The target was a DUF1491 domain-containing protein from Rhodobacterales.

Target sequence: MSEIGMTLSRLSSDSWISSYRQHLQLEGIPFYILKKGNSVAGSILIKVSMSGDLAKVYHNVLDAKGDSNWDVLIEGNHEEIDKSLERQISFDSDLWLLEVEEKEGKCLLDKPFLKRG

Starting nanobody, numbered sequentially: QVQLVESGGGLVQAGGSLRLSCAASRRSFRFYVMAWFRQAPGKEREFVAKISTDGSDTTYGDSVKGRFTISRDNAEYLVYLQMDSLKPEDTAVYYCAAIRMTGDGRPSETPDYWGQGTQVTVSS

Predicted structure:
């Protein structure tokens, strides 16, 4: 059993989001909070809006070692994506819904300093 | 940045009707509670109506209850205000506003985005 992250504090959801916004701002990438969630432990969904009516939604998952990673939960056109997101936030009011606009899908979530765990 | 553009204002006689429209610039419109406010000359901005993200819940100011109806079309990014039985007291600039939901499932206390406004004038 791994206790990765169990003995170390991690950023609250609102602090992580603030840090993410700052990094996106440095790259000139537009960022929006579509729905606020629980400030401490609310789960975070990130919609990345690309050119050509395409979007991806990232969510945080734990791998087999217990390390957190950002993975694609769904992708498709905006209408399909937004309907799915509406359903998810209706089931969990604590969810944060964020949007990033970048025509090629650059969203910085592959950077080690933006992992949650 | 969400841009909101109102239309449908104008001059109408007392007892008449108008329908205001508000067009949102972004597909994310469906995630906002939408509202109408108004401001008469020399007065503070006044709440008129609001509608939940899916359109299922509406709330009205006391002065317009029973005469005004708010609705929305999420597919077309539009919100409407149907104004019936208009009175000279309804004369004001009408503003569309967008309000984010919070983590407790409630809209924020103050709007996050405002339109430029549309003039409604009700003559006696």
């Amino acid at each position: 059993m791994s206790e990765i992250g169990m003995t170390l504090s991690r950023l609250s959801s609102d602090s992580w989001i603030s840090s993410y916004r700052q990094h996106l701002q440095l790259e000139g990438i537009p960022f929006y909070i579509l729905k606020k969630g629980n400030s401490v432990a609310g789960s975070i969904l990130i919609k990345v809006s690309m050119s050509g009516d395409l979007a991806k939604v990232y969510h945080n998952v734990l791998d087999a070692k217990g390390d957190s990673n950002w993975d694609v939960l769904i992708e498709g056109n905006h209408e399909e994506i937004d309907k799915s997101l509406e359903r998810q936030i209706s089931f969990d009011s604590d969810l944060w819904l964020l949007e990033v606009e970048e025509k090629e899908g650059k969203c910085l979530l592959d950077k080690p300093f933006l992992k949650r765990g | 940045q969400v841009q909101l553009v109102e239309s449908g204002g104008g001059l109408v006689q007392a007892g008449g009707s108008l329908r205001l429209s508000c067009a949102a610039s972004r597909r994310s419109f469906r995630f906002y509670v939408m509202a109408w406010f108004r401001q008469a000359p020399g007065k503070e901005r006044e709440f008129v109506a609001k509608i939940s993200t899916d359109g299922s819940d509406t709330t009205y100011g006391d002065s317009v209850k029973g005469r005004f109806t708010i609705s929305r079309d999420n597919a077309e990014y539009l919100v409407y205000l149907q104004m019936d039985s208009l009175k000279p007291e309804d004369t004001a600039v009408y503003y569309c506003a967008a309000i984010r939901m919070t983590g407790d499932g409630r809209p924020s206390e103050t709007p996050d985005y405002w339109g430029q406004g549309t003039q409604v004038t009700v003559s006696s």

All structures and binding effects described here were predicted, not measured.

## Mutant 1

What R26T/Y32T/T102F did to predicted binding was weaken it greatly. No reliable pose emerged. In the starting design, our first incumbent, CDR1's Arg26 lay against target Tyr32 and formed salt bridges with Glu99 and Glu101, which threonine could not replace. The binder's Tyr32 and CDR3's Thr102 had only grazed the target.

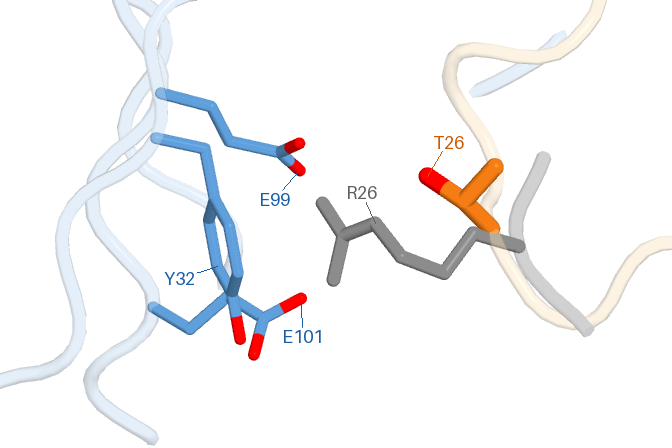
R26T beside target Tyr32, Glu99 and Glu101, with old side chains gray, new ones orange and target residues blue. Throughout, dashed lines are the polar contacts of just the one model drawn; some don't hold up in repeat predictions, and the text doesn't count them.

## Mutant 2

Within the binder, R26E/F31V/T102Y sharply decreased predicted affinity. No pose was convincing. CDR1's Phe31 had nestled among target Leu34, Asp82, Leu85, Glu86, Ile89 and Leu97. Valine may have underfilled this largely hydrophobic site, while the charge reversal at 26 risked repulsion.

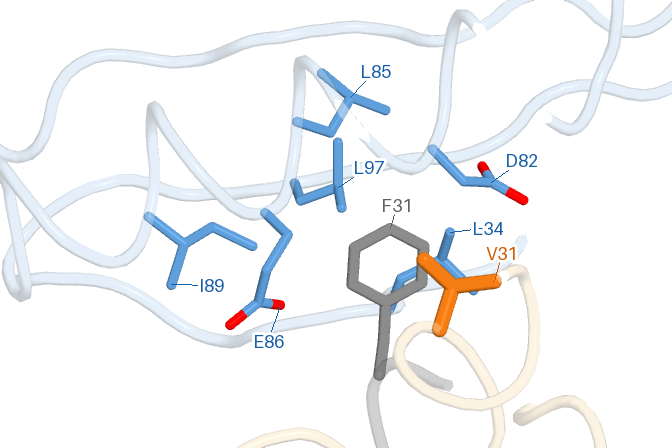
F31V with target Leu34, Leu85, Ile89 and Leu97.

## Mutant 3

With Y32F/T102D/G103D, the predicted verdict was improvement. Binder Phe32 now packed against target Leu34. Asp103 exchanged glycine's backbone hydrogen bond to target Lys36 for one to Ser93, and rested on Gly37 and Asn38, while binder Asp102 stayed peripheral. This became the incumbent.

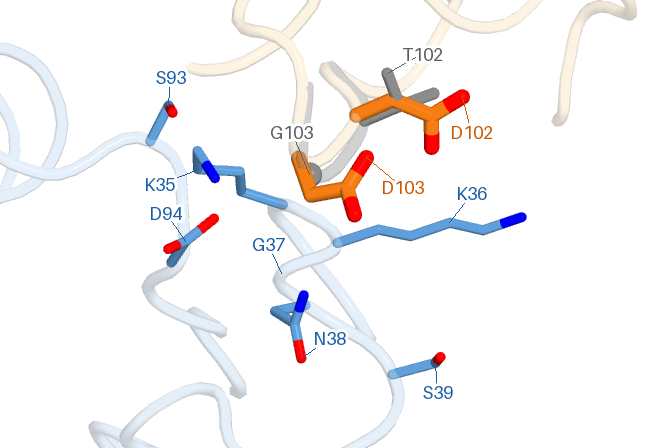
G103D/T102D near target Lys36, Gly37, Asn38 and Ser93.

## Mutant 4

Bearing R26D/D102S/D103E, the binder was predicted to bind less strongly. Asp26 put negative charge beside target Glu99 and Glu101, plausibly turning attraction into repulsion. Binder Glu103 bonded to target Lys36 instead of Ser93, and Ser102 made little contact.

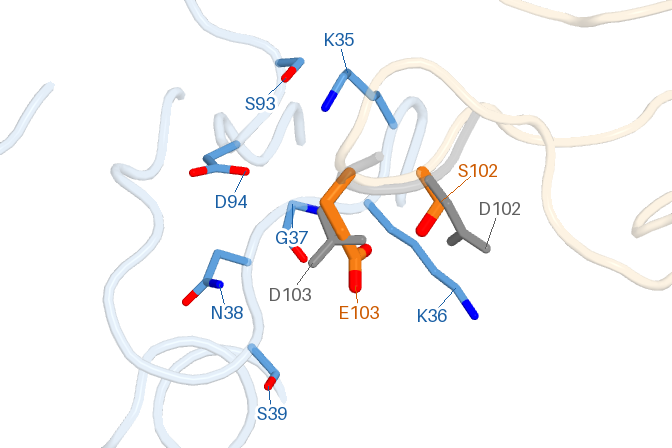
D103E/D102S near target Lys36, Asn38 and Ser93.

## Mutant 5

As a result of D103G, predicted affinity decreased. Glycine left target Gly37, Asn38 and Ser93 and merely brushed Arg21, Phe31 and Ile33. Binder Phe32 also lost its packing, suggesting that the aspartate had helped hold the whole pose.

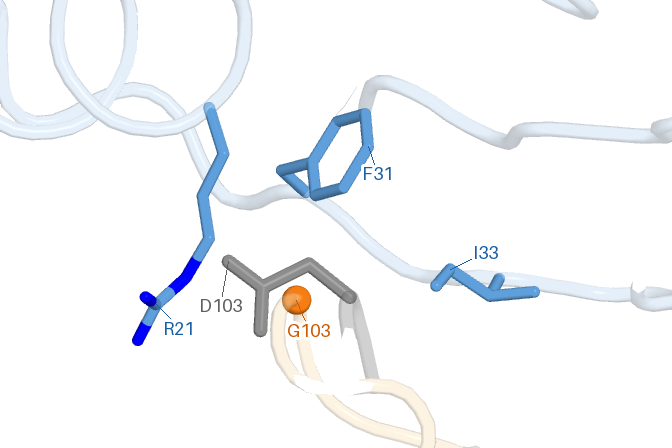
D103G near target Arg21, Phe31 and Ile33, with the old binder laid onto the new pose.

## Mutant 6

R26K/R100K/D103R in the binder greatly weakened predicted binding. No dependable pose was found. CDR3's Arg100 had lain along target Ile33 through Lys36, hydrogen-bonding to the Ile33 backbone. The lysines preserved charge but not arginine's shape, while position 103 reversed its charge; their effects could not be separated.

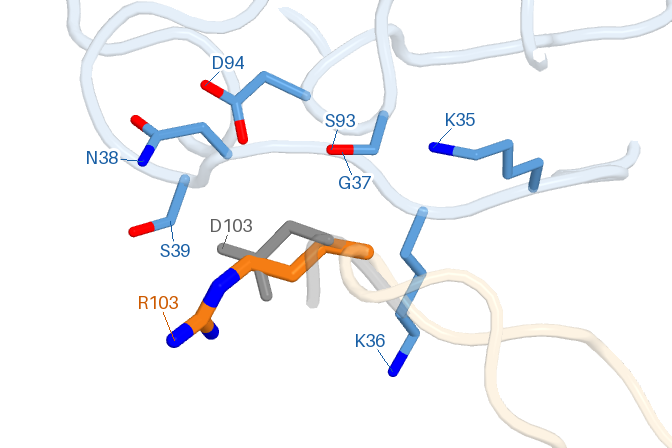
D103R near target Lys36, Asn38 and Asp94.

## Mutant 7

What R27N/F31Y/D103N did to modelled binding was impair it severely. The complex could not be placed reliably. CDR1's Arg27 had packed on target His78 and paired with Glu79. Asparagine removed the charges at 27 and 103, and tyrosine added a hydroxyl that Phe31's site may not have tolerated.

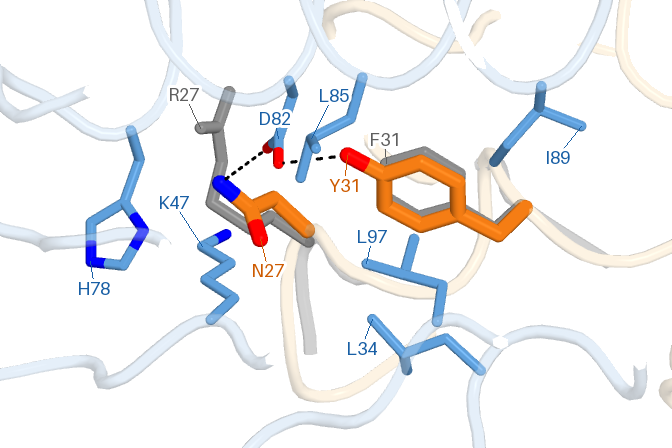
F31Y/R27N with target His78, Asp82, Leu85 and Leu97.

## Mutant 8

Within the binder, R100K decreased predicted affinity. Lysine kept the hydrogen bond to target Ile33 but lost the packing along Ile33 through Lys36. Arginine's broad, flat end apparently supplied more than charge.

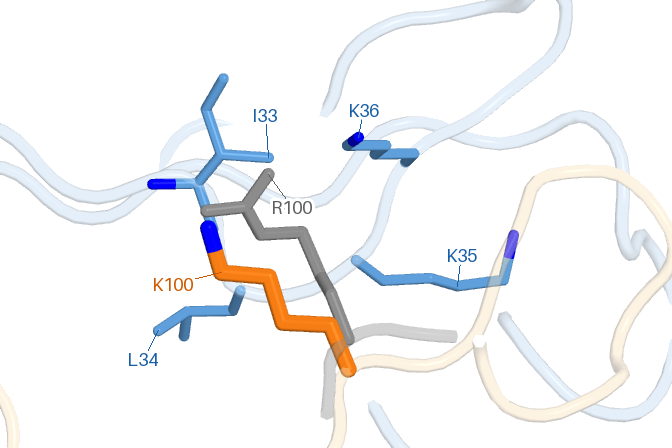
R100K alongside target Ile33, Leu34, Lys35 and Lys36.

## Mutant 9

For D104G, the computed verdict was improvement. CDR3's Asp104 had made no lasting contact, whereas glycine formed a backbone hydrogen bond with target Ser93. Binder Asp103 switched from Ser93 to the backbones of target Lys36 and Asn38. Glycine's flexibility perhaps let the loop settle, and this mutant became the incumbent.

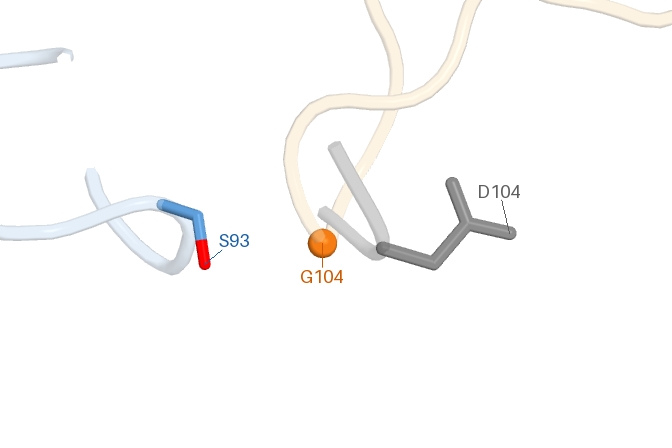
D104G beside target Ser93.

## Mutant 10

Bearing R100Q/D102W/D103R, the binder was expected to bind far less strongly. No credible pose remained. The mutations shortened the side chain at 100, added bulk at 102 and replaced the aspartate bonded to target Lys36 and Asn38. Any could have disrupted CDR3's fit.

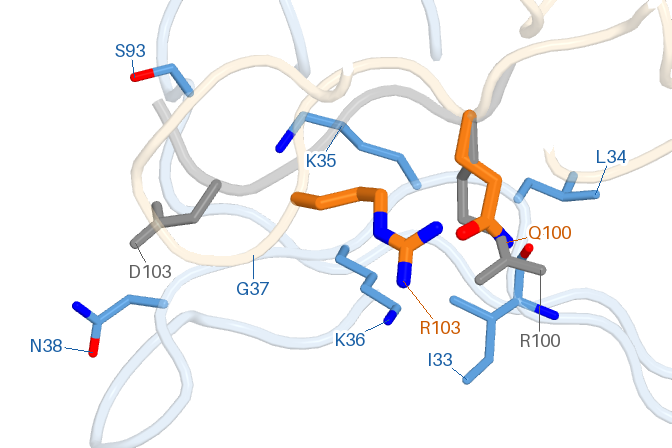
D103R/R100Q near target Ile33, Lys36 and Asn38, with the mutant laid onto the earlier design's pose.

## Mutant 11

As a result of F32Y, predicted affinity fell. The restored tyrosine only skimmed target Ile33 and Leu34, and binder Arg27 lost its salt bridge to target Glu79. This isolated phenylalanine's benefit, probably a better hydrophobic fit against Leu34.

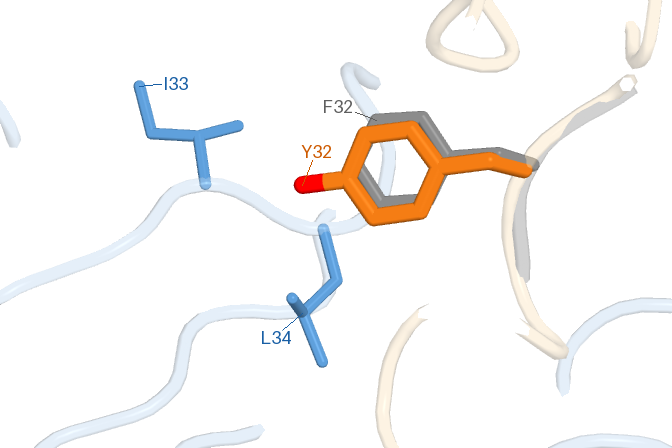
F32Y beside target Ile33 and Leu34.

## Mutant 12

D102I in the binder strengthened predicted binding. Where aspartate had hardly touched, isoleucine packed against target Lys36, presumably using the hydrocarbon part of that lysine. Binder Asp103 traded its bond to the backbone of target Asn38 for one to the side chain. This became the incumbent.

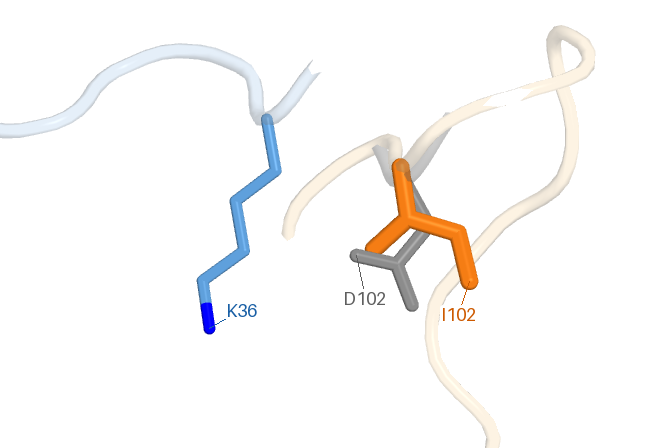
D102I beside target Lys36.

## Mutant 13

What F31L/I102V/D103E did to predicted binding was weaken it substantially. Leu31 retained only target Leu85 and Glu86 from the ring's contacts. Binder Val102 still packed on target Lys36, but Glu103 lost the Asn38 hydrogen bond. Binder Arg27 and Arg30 also lost salt bridges to the target helix, suggesting that CDR1 had shifted.

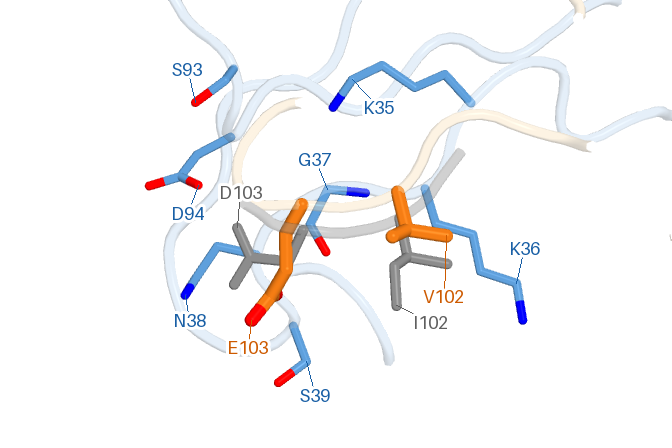
D103E/I102V near target Lys36, Gly37 and Asn38.

## Mutant 14

Within the binder, R26S/S28P/G104E greatly decreased computed affinity. Ser26 made no stable contact, forfeiting the salt bridges to target Glu99 and Glu101, a likely cost. Binder Pro28 kept serine's packing on target Leu34, though Phe32 lost its own. Position 104 was marginal both before and after.

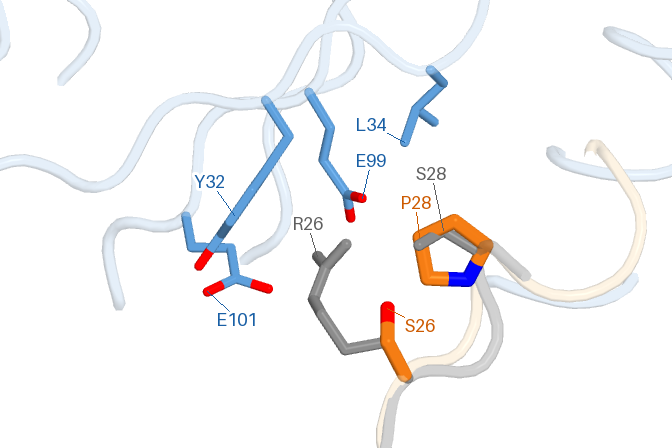
R26S/S28P with target Tyr32, Leu34, Glu99 and Glu101.

## Mutant 15

With R26G/S28G/D103E, the predicted verdict was impairment. Gly26 gave up arginine's contacts, Gly28 scarcely reached target Leu34, and Glu103 lost the hydrogen bond to target Asn38. The contacts did not explain why this setback was milder than the previous one.

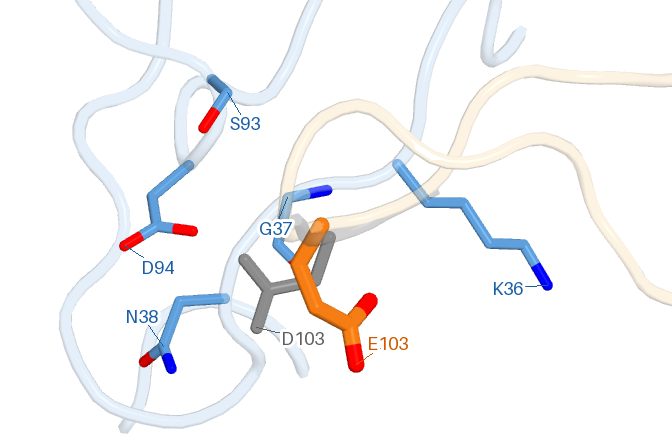
D103E near target Lys36, Gly37 and Asn38.

## Mutant 16

Bearing R26V alone, the binder was predicted to bind far less strongly. Valine just brushed target Tyr32 and could not pair with Glu99 or Glu101. Binder Arg27 lost its salt bridges to target Glu79 and Asp82 too, so Arg26 appeared to anchor its neighbor as well.

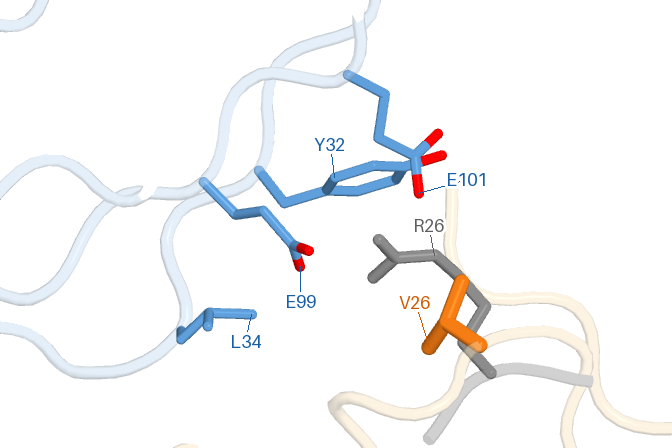
R26V with target Tyr32, Glu99 and Glu101.

## Mutant 17

As a result of F31I/D103E/G104S, predicted affinity dropped steeply. Ile31 kept only target Leu85 and Leu97, and binder Arg27 swapped target Glu79 and Asp82 for Glu101. Binder Glu103 preserved aspartate's contacts and added a bond to target Ser93, while Ser104 made no steady contact. Losing the aromatic ring was therefore the likeliest cause, though it was never tested alone.

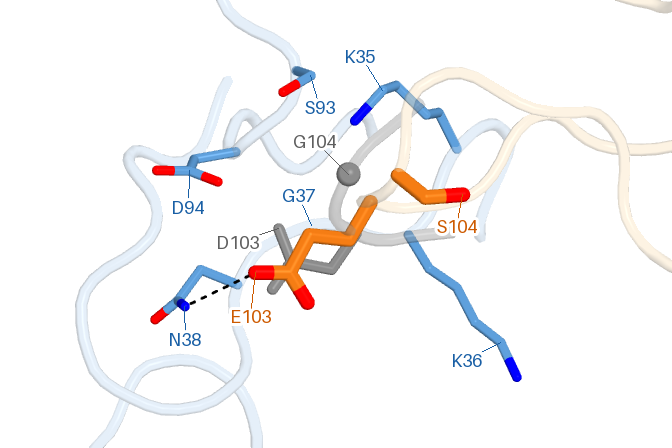
D103E/G104S near target Lys36, Asn38 and Ser93.

## What the target wanted

The best design was mutant 12, carrying Y32F/T102I/G103D/D104G. It had a confidently modelled interface and was predicted to bind far better than the start.

Final sequence: QVQLVESGGGLVQAGGSLRLSCAASRRSFRFFVMAWFRQAPGKEREFVAKISTDGSDTTYGDSVKGRFTISRDNAEYLVYLQMDSLKPEDTAVYYCAAIRMIDGGRPSETPDYWGQGTQVTVSS

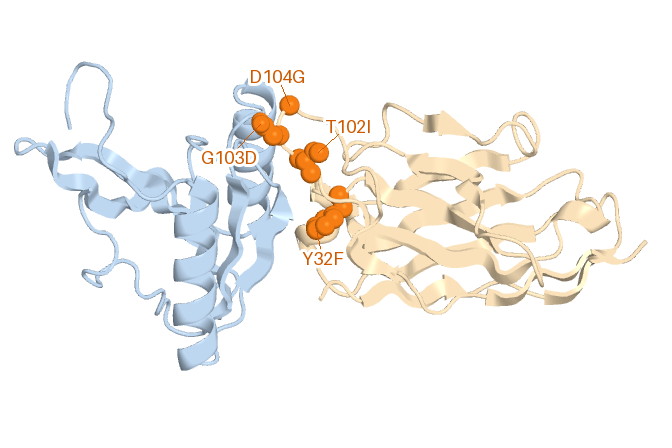
The final complex, with the target pale blue, the binder pale orange and side chains differing from the start as orange spheres.

In CDR1, the predictions favored positive charge facing the target's acidic residues: Arg26 against Glu99 and Glu101, with Arg27 and Arg30 along the helix bearing Glu79, Asp82 and Glu86, although Arg27 was never changed alone and Arg30 not at all. They also favored binder Phe31 in the hydrophobic site around target Leu85, Ile89 and Leu97, and Phe32 against target Leu34.

In CDR3, they favored a close fit along target Ile33 through Asn38: arginine at 100 for packing, Met101's backbone bond to target Lys36, hydrophobic isoleucine at 102, hydrogen-bonding aspartate at 103 and glycine at 104.

The predictions argued against valine at 26, tyrosine at 32, lysine at 100 and glycine at 103, each tested singly. Acidic residues at 26, smaller or hydroxyl-bearing side chains at 31 and arginine at 103 also looked best avoided, though that evidence came only from combined mutations.